# Mutating a minibinder against adenylate kinase

The target is adenylate kinase from *Candidatus* Roizmanbacteria.

Target sequence: MNIVLIGIPGSGKSTQGKLLSEKLEIPYIAMGGILRDIADESTKRGKRIKTTLEHGDLLPDDEVIAIAREYLSKPENSHGYIIDGFPRTVNQAQNFSHDIDTVLLVMLDDKEALWRIALRIDPRNDQSAATIMHRLKVFHRDTDPLIEFYKQAGVLHEIDGYPSIEEVHTAILKELGHDTV

Starting binder: MSRKYTKEEMIKALEILGAENPEILEEKAGFNPDTLKDMSEEELDQLMDTVYEVLKELEEEAQ

Modelled complex:
């Protein structure tokens, strides 16, 4: 079962992805972590990616797709995986060759996301209200069309992200037909 | 039901969100960090609603 996780910043989707990974015994894969790992390598590709990310530039879709395909094709992922942070756009989803069985959207409204993110901020991390609002705006700009794309493809499952971590986890398992074990 | 934040948590979140643009938030949202402790939980929740809308407007104008 190949699962895509989607959720606005503050939704708790990564926590849910890790819990689901443990329950289903399939890998949890974070694209942001993959990109940082490549950027830290002493290779021509790593140096280029590091420079691109440090300049605040976006990697081209074809490069992100190629990296995702490379990592998801590893043998440890052959029995299914949970991917977080990819695809992020309709173009990425349309040009990605792996079959996605399920897309889980952990739903949360922006105001509740604002509460959750603000309460978790370390004042010394230089995160600000403007940074938080920008992250929410970027999500809606890029990911709302992706959500609609997956809904039209018939693979989208909407999960209320407002309840507790355990309640959301239980709801995900029920949606996937794993609540009887 | 929805998770309830404590009054202390609400004040902390509002202080963090209000730090960058205090004059604008005072004018447009009635935000005053010195009076947060005197507000009820209902008033703090309503203040967050107004703060959110002002912050959203500022982000849209910055683009």
């Amino acid at each position: 079962m190949n699962i895509v996780l989607i959720g606005i910043p503050g939704s708790g989707k990564s926590t849910q992805g890790k819990l689901l990974s443990e329950k289903l015994e399939i890998p949890y894969i974070a694209m942001g972590g993959i990109l940082r790992d490549i950027a830290d390598e002493s290779t021509k590709r790593g140096k280029r990616i590091k420079t691109t990310l440090e300049h605040g530039d976006l990697l081209p879709d074809d490069e992100v797709i190629a990296i995702a395909r490379e990592y998801l094709s590893k043998p440890e992922n052959s029995h299914g995986y949970i991917i977080d942070g990819f695809p992020r756009t309709v173009n990425q989803a349309q040009n990605f060759s792996h079959d996605i069985d399920t897309v889980l959207l952990v739903m949360l409204d922006d105001k509740e996301a604002l509460w959750r993110i603000a309460l978790r901020i370390d004042p010394r991390n230089d995160q600000s209200a403007a940074t938080i609002m920008h992250r929410l705006k970027v999500f809606h700009r890029d990911t709302d069309p992706l959500i609609e794309f997956y809904k039209q493809a018939g693979v989208l499952h909407e999960i209320d992200g407002y309840p507790s971590i355990e309640e959301v986890h239980t709801a995900i398992l029920k949606e996937l037909g794993h609540d009887t074990v | 039901m929805s998770r309830k934040y404590t009054k202390e948590e609400m004040i902390k979140a509002l202080e963090i969100l209000g730090a960058e643009n205090p004059e604008i938030l005072e004018e447009k949202a009635g935000f005053n960090p010195d009076t947060l402790k005197d507000m009820s939980e209902e008033e703090l929740d309503q203040l967050m609603d107004t703060v959110y809308e002002v912050l959203k407007e500022l982000e849209e104008e910055a683009q």

All structures and binding effects here are model predictions, and experiments might show something different.

## I16F and M39E

How do I16F and M39E affect the starting binder?

They are predicted to be neutral, so the starting design remains the baseline. Binder Ile16 touches only target Ile121 (all residues numbered above 100 are the target's), whereas the larger Phe16 also reaches Ala118, Ser128 and Ile132. Position 39 makes no lasting contact. Elsewhere, Asp45 gains a salt bridge to Lys111, but Glu20 loses its hydrogen bonds to Ser128 and Ala130, so gains and losses may cancel.

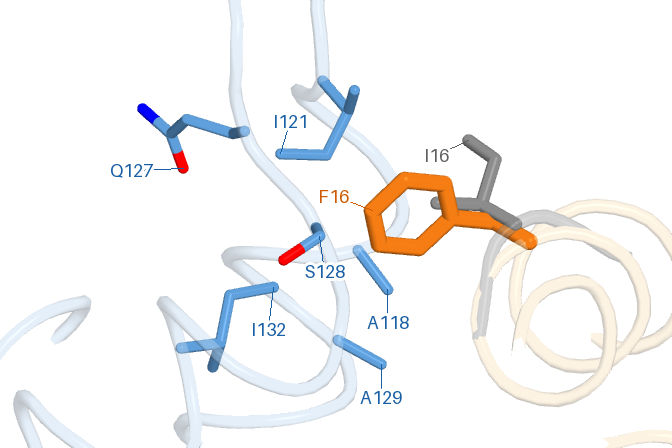
I16F, with the old side chain gray, the new one orange, and target residues including Ala118, Ile121 and Ile132 blue. Dashes in these pictures mark polar contacts in a single prediction; a bond that most other predictions lack is treated as absent in the text.

## E9M, L44I and M48L

What follows from E9M, L44I and M48L?

The mutant is predicted to be deleterious. Met9 still lies against Leu119 and Leu48 against Trp115, while position 44 loses its glancing contact with Trp115. Branched leucine may fit that ring less well than flexible methionine, but the contacts change too little to say.

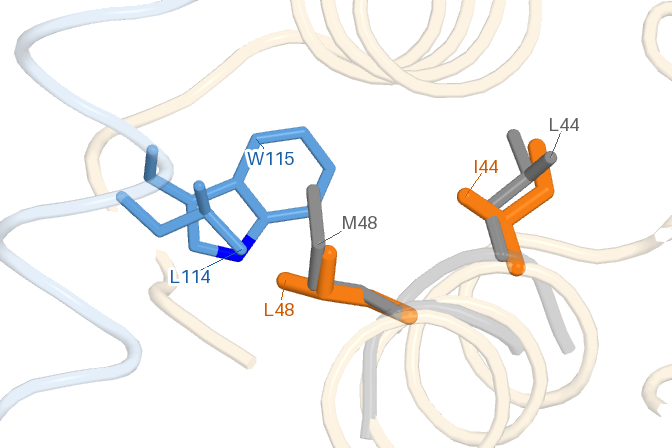
M48L and L44I beside target Leu114 and Trp115.

## Y5F, M48F and E59N

How does the binder fare with Y5F, M48F and E59N?

The predicted effect is deleterious. Phe5 keeps the packing of Tyr5 but lacks the hydroxyl that bonds to Glu112. The shorter Asn59 retains Met133 while losing Lys137 and the hydrogen bond to His134. These losses may outweigh the wider reach of Phe48, which extends from Trp115 to Lys111 and Leu114, or that ring may itself fit poorly.

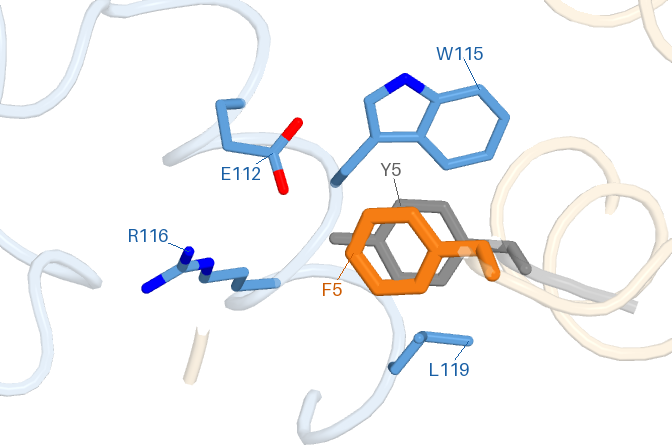
Y5F beside target Glu112, Trp115, Arg116 and Leu119.

## L17F, M48V and E59Y

What do L17F, M48V and E59Y do?

Together they are predicted to be deleterious. Phe17 adds Trp115 and Ile132 to its neighbours, and Val48 stays on Trp115. However, Tyr59 gives up His134 and Lys137, Met10 leaves Trp115, and Glu20 switches hydrogen-bond partners. The bulkier rings may gain packing in one place by disturbing it in others.

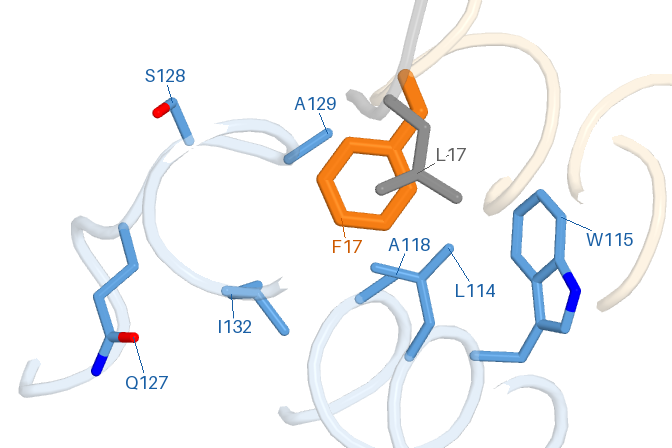
L17F beside target residues including Leu114, Trp115, Ala118 and Ile132.

## M48R and D49R

What happens when M48R and D49R introduce adjacent arginines?

The pair is predicted to be deleterious. Asp49 forms a salt bridge with Lys111, whereas Arg49 puts a positive charge beside that lysine, making repulsion a likely cause. Arg48 still rests on Trp115, though its charge may suit the largely nonpolar surface poorly.

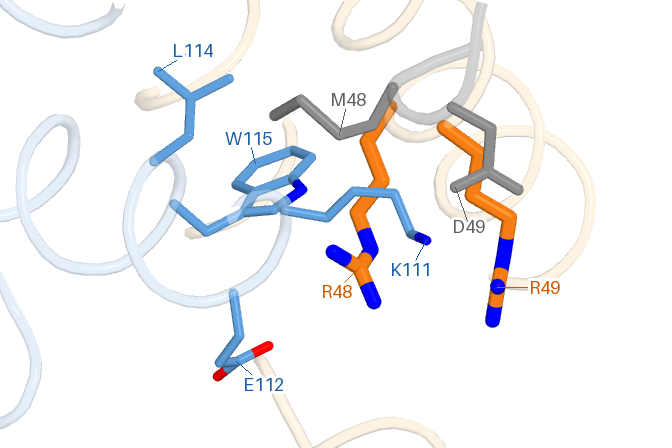
M48R and D49R beside target Lys111, Glu112, Leu114 and Trp115.

## K28R and Y52L

How do K28R and Y52L compare with the baseline?

They are predicted to be beneficial, and both enter the baseline. Position 28 has no lasting target contact, which points toward Y52L without proving it. Leu52 gives up the tyrosine's hydrogen bond to Asp110 but still fits against Asp110, Lys111, Leu114 and Met133. Asp45 gains a salt bridge and a backbone hydrogen bond to Lys111, and Glu20 bonds to the Ala129 backbone. The smaller leucine may let its helix settle closer to the target.

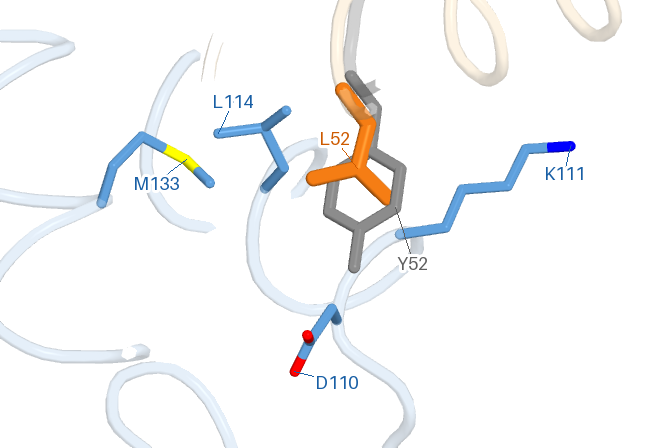
Y52L beside target Asp110, Lys111, Leu114 and Met133.

## K4R, A19K and M48F

What do K4R, A19K and M48F do to this new baseline?

Their effect is predicted to be deleterious. Lys4 pairs with Glu112 and bonds to the Tyr162 backbone, although it lies near the like-charged Arg116; Arg4 disengages altogether. Lys19 only grazes Pro123 and Asn125. Phe48 keeps the partners of Met48, but Asp45 loses its backbone bond to Lys111 and Leu52 leaves Asp110, suggesting that the rigid ring displaces the helix.

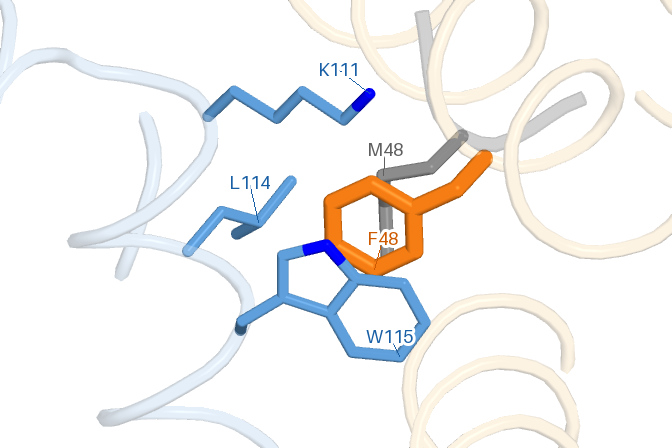
M48F beside target Lys111, Leu114 and Trp115.

## Y5V, M48Y and L52V

What is the effect of Y5V, M48Y and L52V?

It is predicted to be strongly deleterious. Val5 keeps only Trp115, losing Glu112 and Leu119, and Val52 keeps only Leu114. Lys4 also loses its bonds to the target. Tyr48 makes hydrogen bonds to the backbone of Lys111 and Trp115, but these apparently cannot compensate for valines too short to fill their sites.

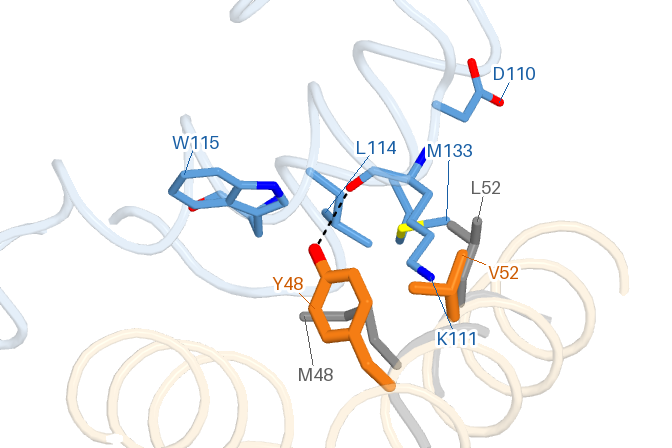
M48Y and L52V beside target Asp110, Lys111, Leu114, Trp115 and Met133.

## K4R, I16F and E60D

How does a mutant with K4R, I16F and E60D fare?

It is predicted to be beneficial, and all three mutations carry forward. Phe16 extends from Ile121 to Ala118, Ser128 and Ile132. Asp60 preserves the salt bridge of Glu60 to Lys137, while Arg4 again lets go of the target. Covering more nonpolar surface with Phe16 is a plausible explanation, but I16F is neutral alongside M39E in the starting binder, so any benefit seems to depend on context.

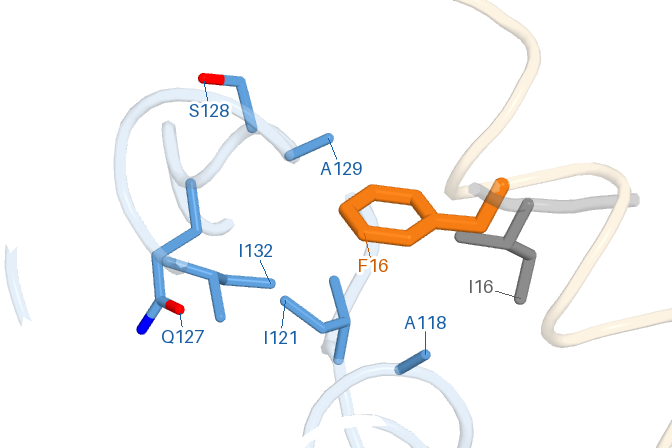
I16F beside target residues including Ala118, Ile121, Ser128 and Ile132.

## A13L and M48R

What comes of A13L and M48R?

They are predicted to be strongly deleterious. The binder can no longer be placed reliably on the target, so only the old contacts offer clues. Ala13 nestles against Trp115, Ala118 and Leu119, where leucine may not fit, and Arg48 would bring charge near Lys111 and Leu114. Either mutation could be responsible.

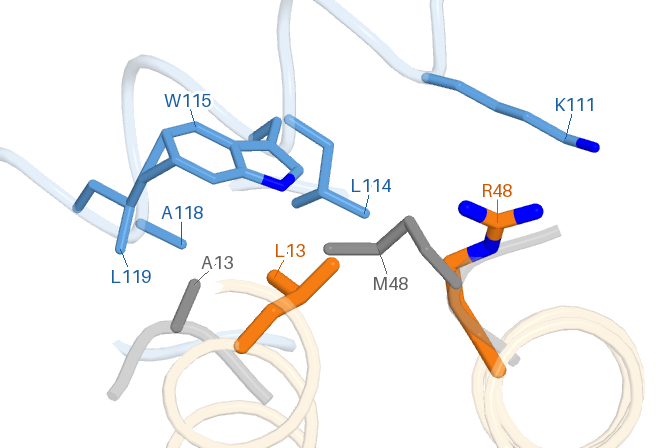
A13L and M48R with target Lys111, Leu114, Trp115, Ala118 and Leu119.

## E9Q, E26A and M48F

How does the baseline respond to E9Q, E26A and M48F?

This combination is predicted to be deleterious. Gln9 keeps Leu119, and position 26 stays off the interface. Phe48 has the same neighbours as Met48, yet Leu14 leaves Trp115, Leu52 leaves Asp110, and Asp45 loses its backbone bond. A new salt bridge from Arg4 to Glu112 apparently does not make up the difference.

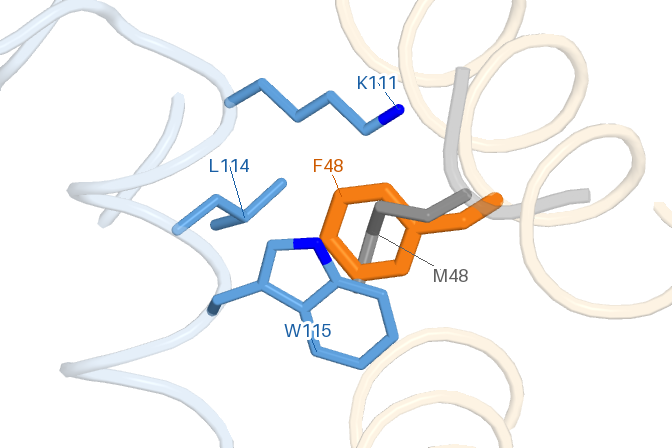
M48F with target Lys111, Leu114 and Trp115.

## E9Q, K12R and M48F

What if E9Q and M48F come with K12R instead?

The prediction is again deleterious. Gln9 stays on Leu119, and neither Lys12 nor Arg12 holds the target. Phe16 gains Ala129, but Leu14 again parts from Trp115 and the Asp45 backbone from Lys111, consistent with crowding by Phe48.

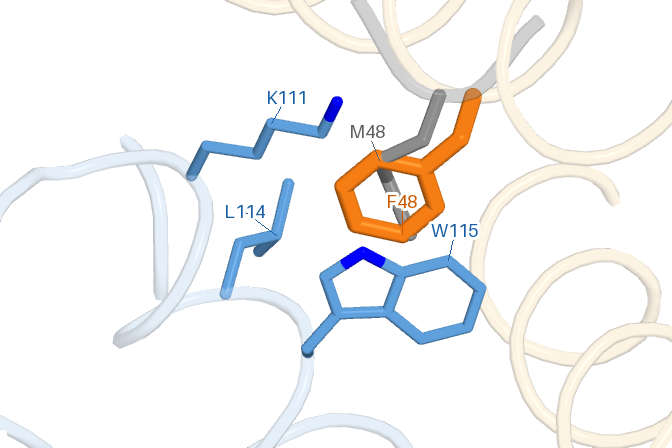
M48F near target Lys111, Leu114 and Trp115.

## M1P, A19K and L52Y

What happens when L52Y restores tyrosine, alongside M1P and A19K?

The mutant is predicted to be deleterious. Positions 1 and 19 make no lasting contact. Tyr52 touches the same residues as Leu52 without recovering its hydrogen bond to Asp110. Meanwhile, Asp45 loses its bonds to Lys111 and Lys56 stops resting against Asp110. This roughly mirrors the Y52L mutant, strengthening the inference that leucine seats the helix better.

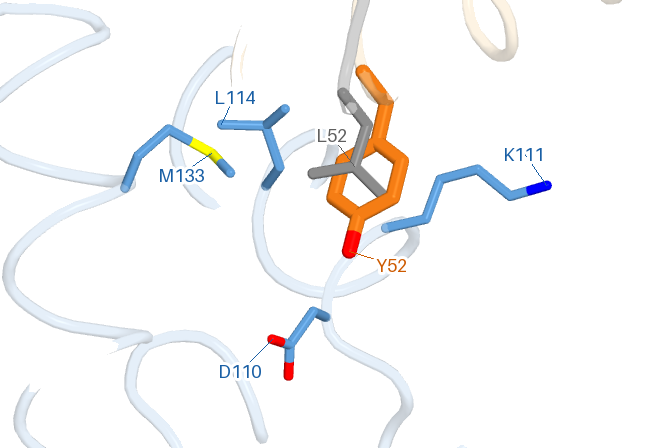
L52Y beside target Asp110, Lys111, Leu114 and Met133.

## Q46N and M48F

What results from pairing Q46N with M48F?

The pair is predicted to be strongly deleterious. Neither Gln46 nor Asn46 engages the target. Phe48 keeps its neighbours, but Leu14 loses Trp115, Leu52 loses Asp110, and the Asp45 backbone bond disappears. The contacts do not explain why the penalty is larger than in other Phe48 mutants.

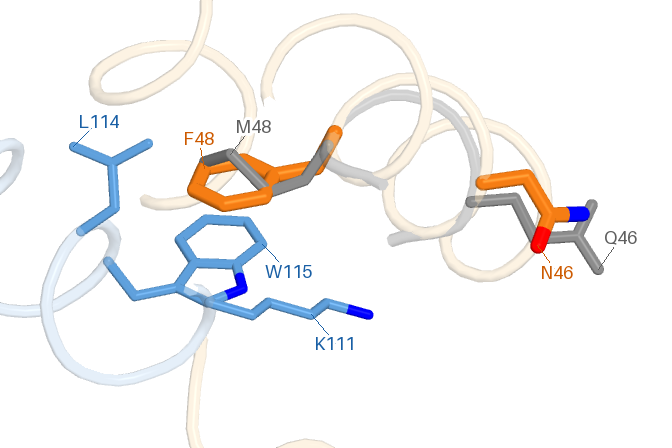
M48F and Q46N with target Lys111, Leu114 and Trp115.

## E15K and M48F

How do E15K and M48F perform together?

They are predicted to be deleterious. Position 15 stays clear of the target with either charge. The same losses at Leu14, Asp45 and Leu52 recur, although Lys12 gains Leu119, Phe16 gains Ala129 and Glu20 bonds to Ser128. Their recurrence with different companion mutations implicates Phe48.

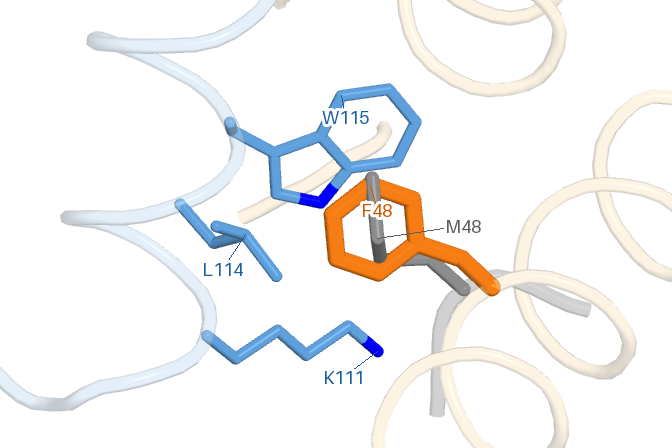
M48F alongside target Lys111, Leu114 and Trp115.

## Y5L, M48S and L52D

What do Y5L, M48S and L52D do?

Their predicted effect is strongly deleterious, and no dependable bound arrangement emerges. Leu5 cannot reproduce the hydrogen bond from Tyr5 to Glu112. Ser48 is probably too small and polar to cover Leu114 and Trp115, and Asp52 would put negative charge beside Asp110 and the nonpolar Met133. Their individual effects cannot be separated.

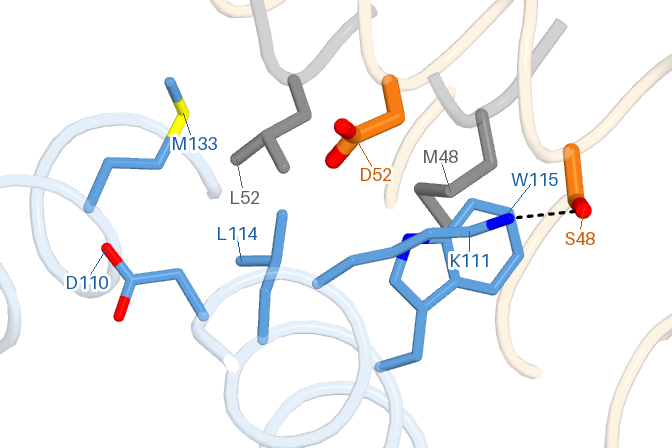
L52D and M48S with target Asp110, Lys111, Leu114, Trp115 and Met133.

## K4R, I16F, K28R, Y52L and E60D together

The best design carries these five mutations and is predicted to be a large improvement on the start, with a confidently modelled interface.

Final binder: MSRRYTKEEMIKALEFLGAENPEILEERAGFNPDTLKDMSEEELDQLMDTVLEVLKELEDEAQ

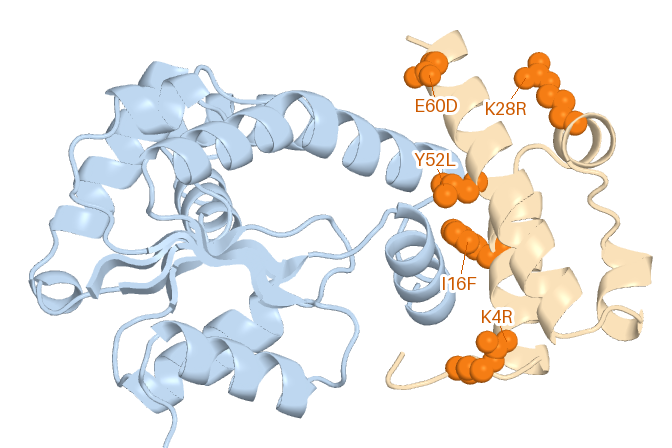
The final complex, with the target pale blue, the binder pale orange, and side chains that differ from the start as orange spheres.

The predictions favor a close-fitting nonpolar face over target Leu114, Trp115, Ala118, Leu119 and Met133. On the binder, this means small Ala13, flexible Met48 and medium-sized Leu52, supported by Met10, Leu14, Leu17 and Leu55. Aromatic rings suit position 16, which reaches Ile121 and Ile132, and position 5, where tyrosine also bonds to Glu112.

Around that core, they favor complementary charges: binder Asp45 and Asp49 for target Lys111, Lys56 for Asp110, and acidic residues at 59 and 60 for His134 and Lys137.

They disfavor positive charge at 49, tyrosine, valine or aspartate at 52, and possibly extra bulk at 13. Every mutant that replaces Tyr5, Met48 or Glu59 is predicted to be deleterious, although none changes these residues alone. A larger side chain appears useful only where its neighbours can stay seated on the target.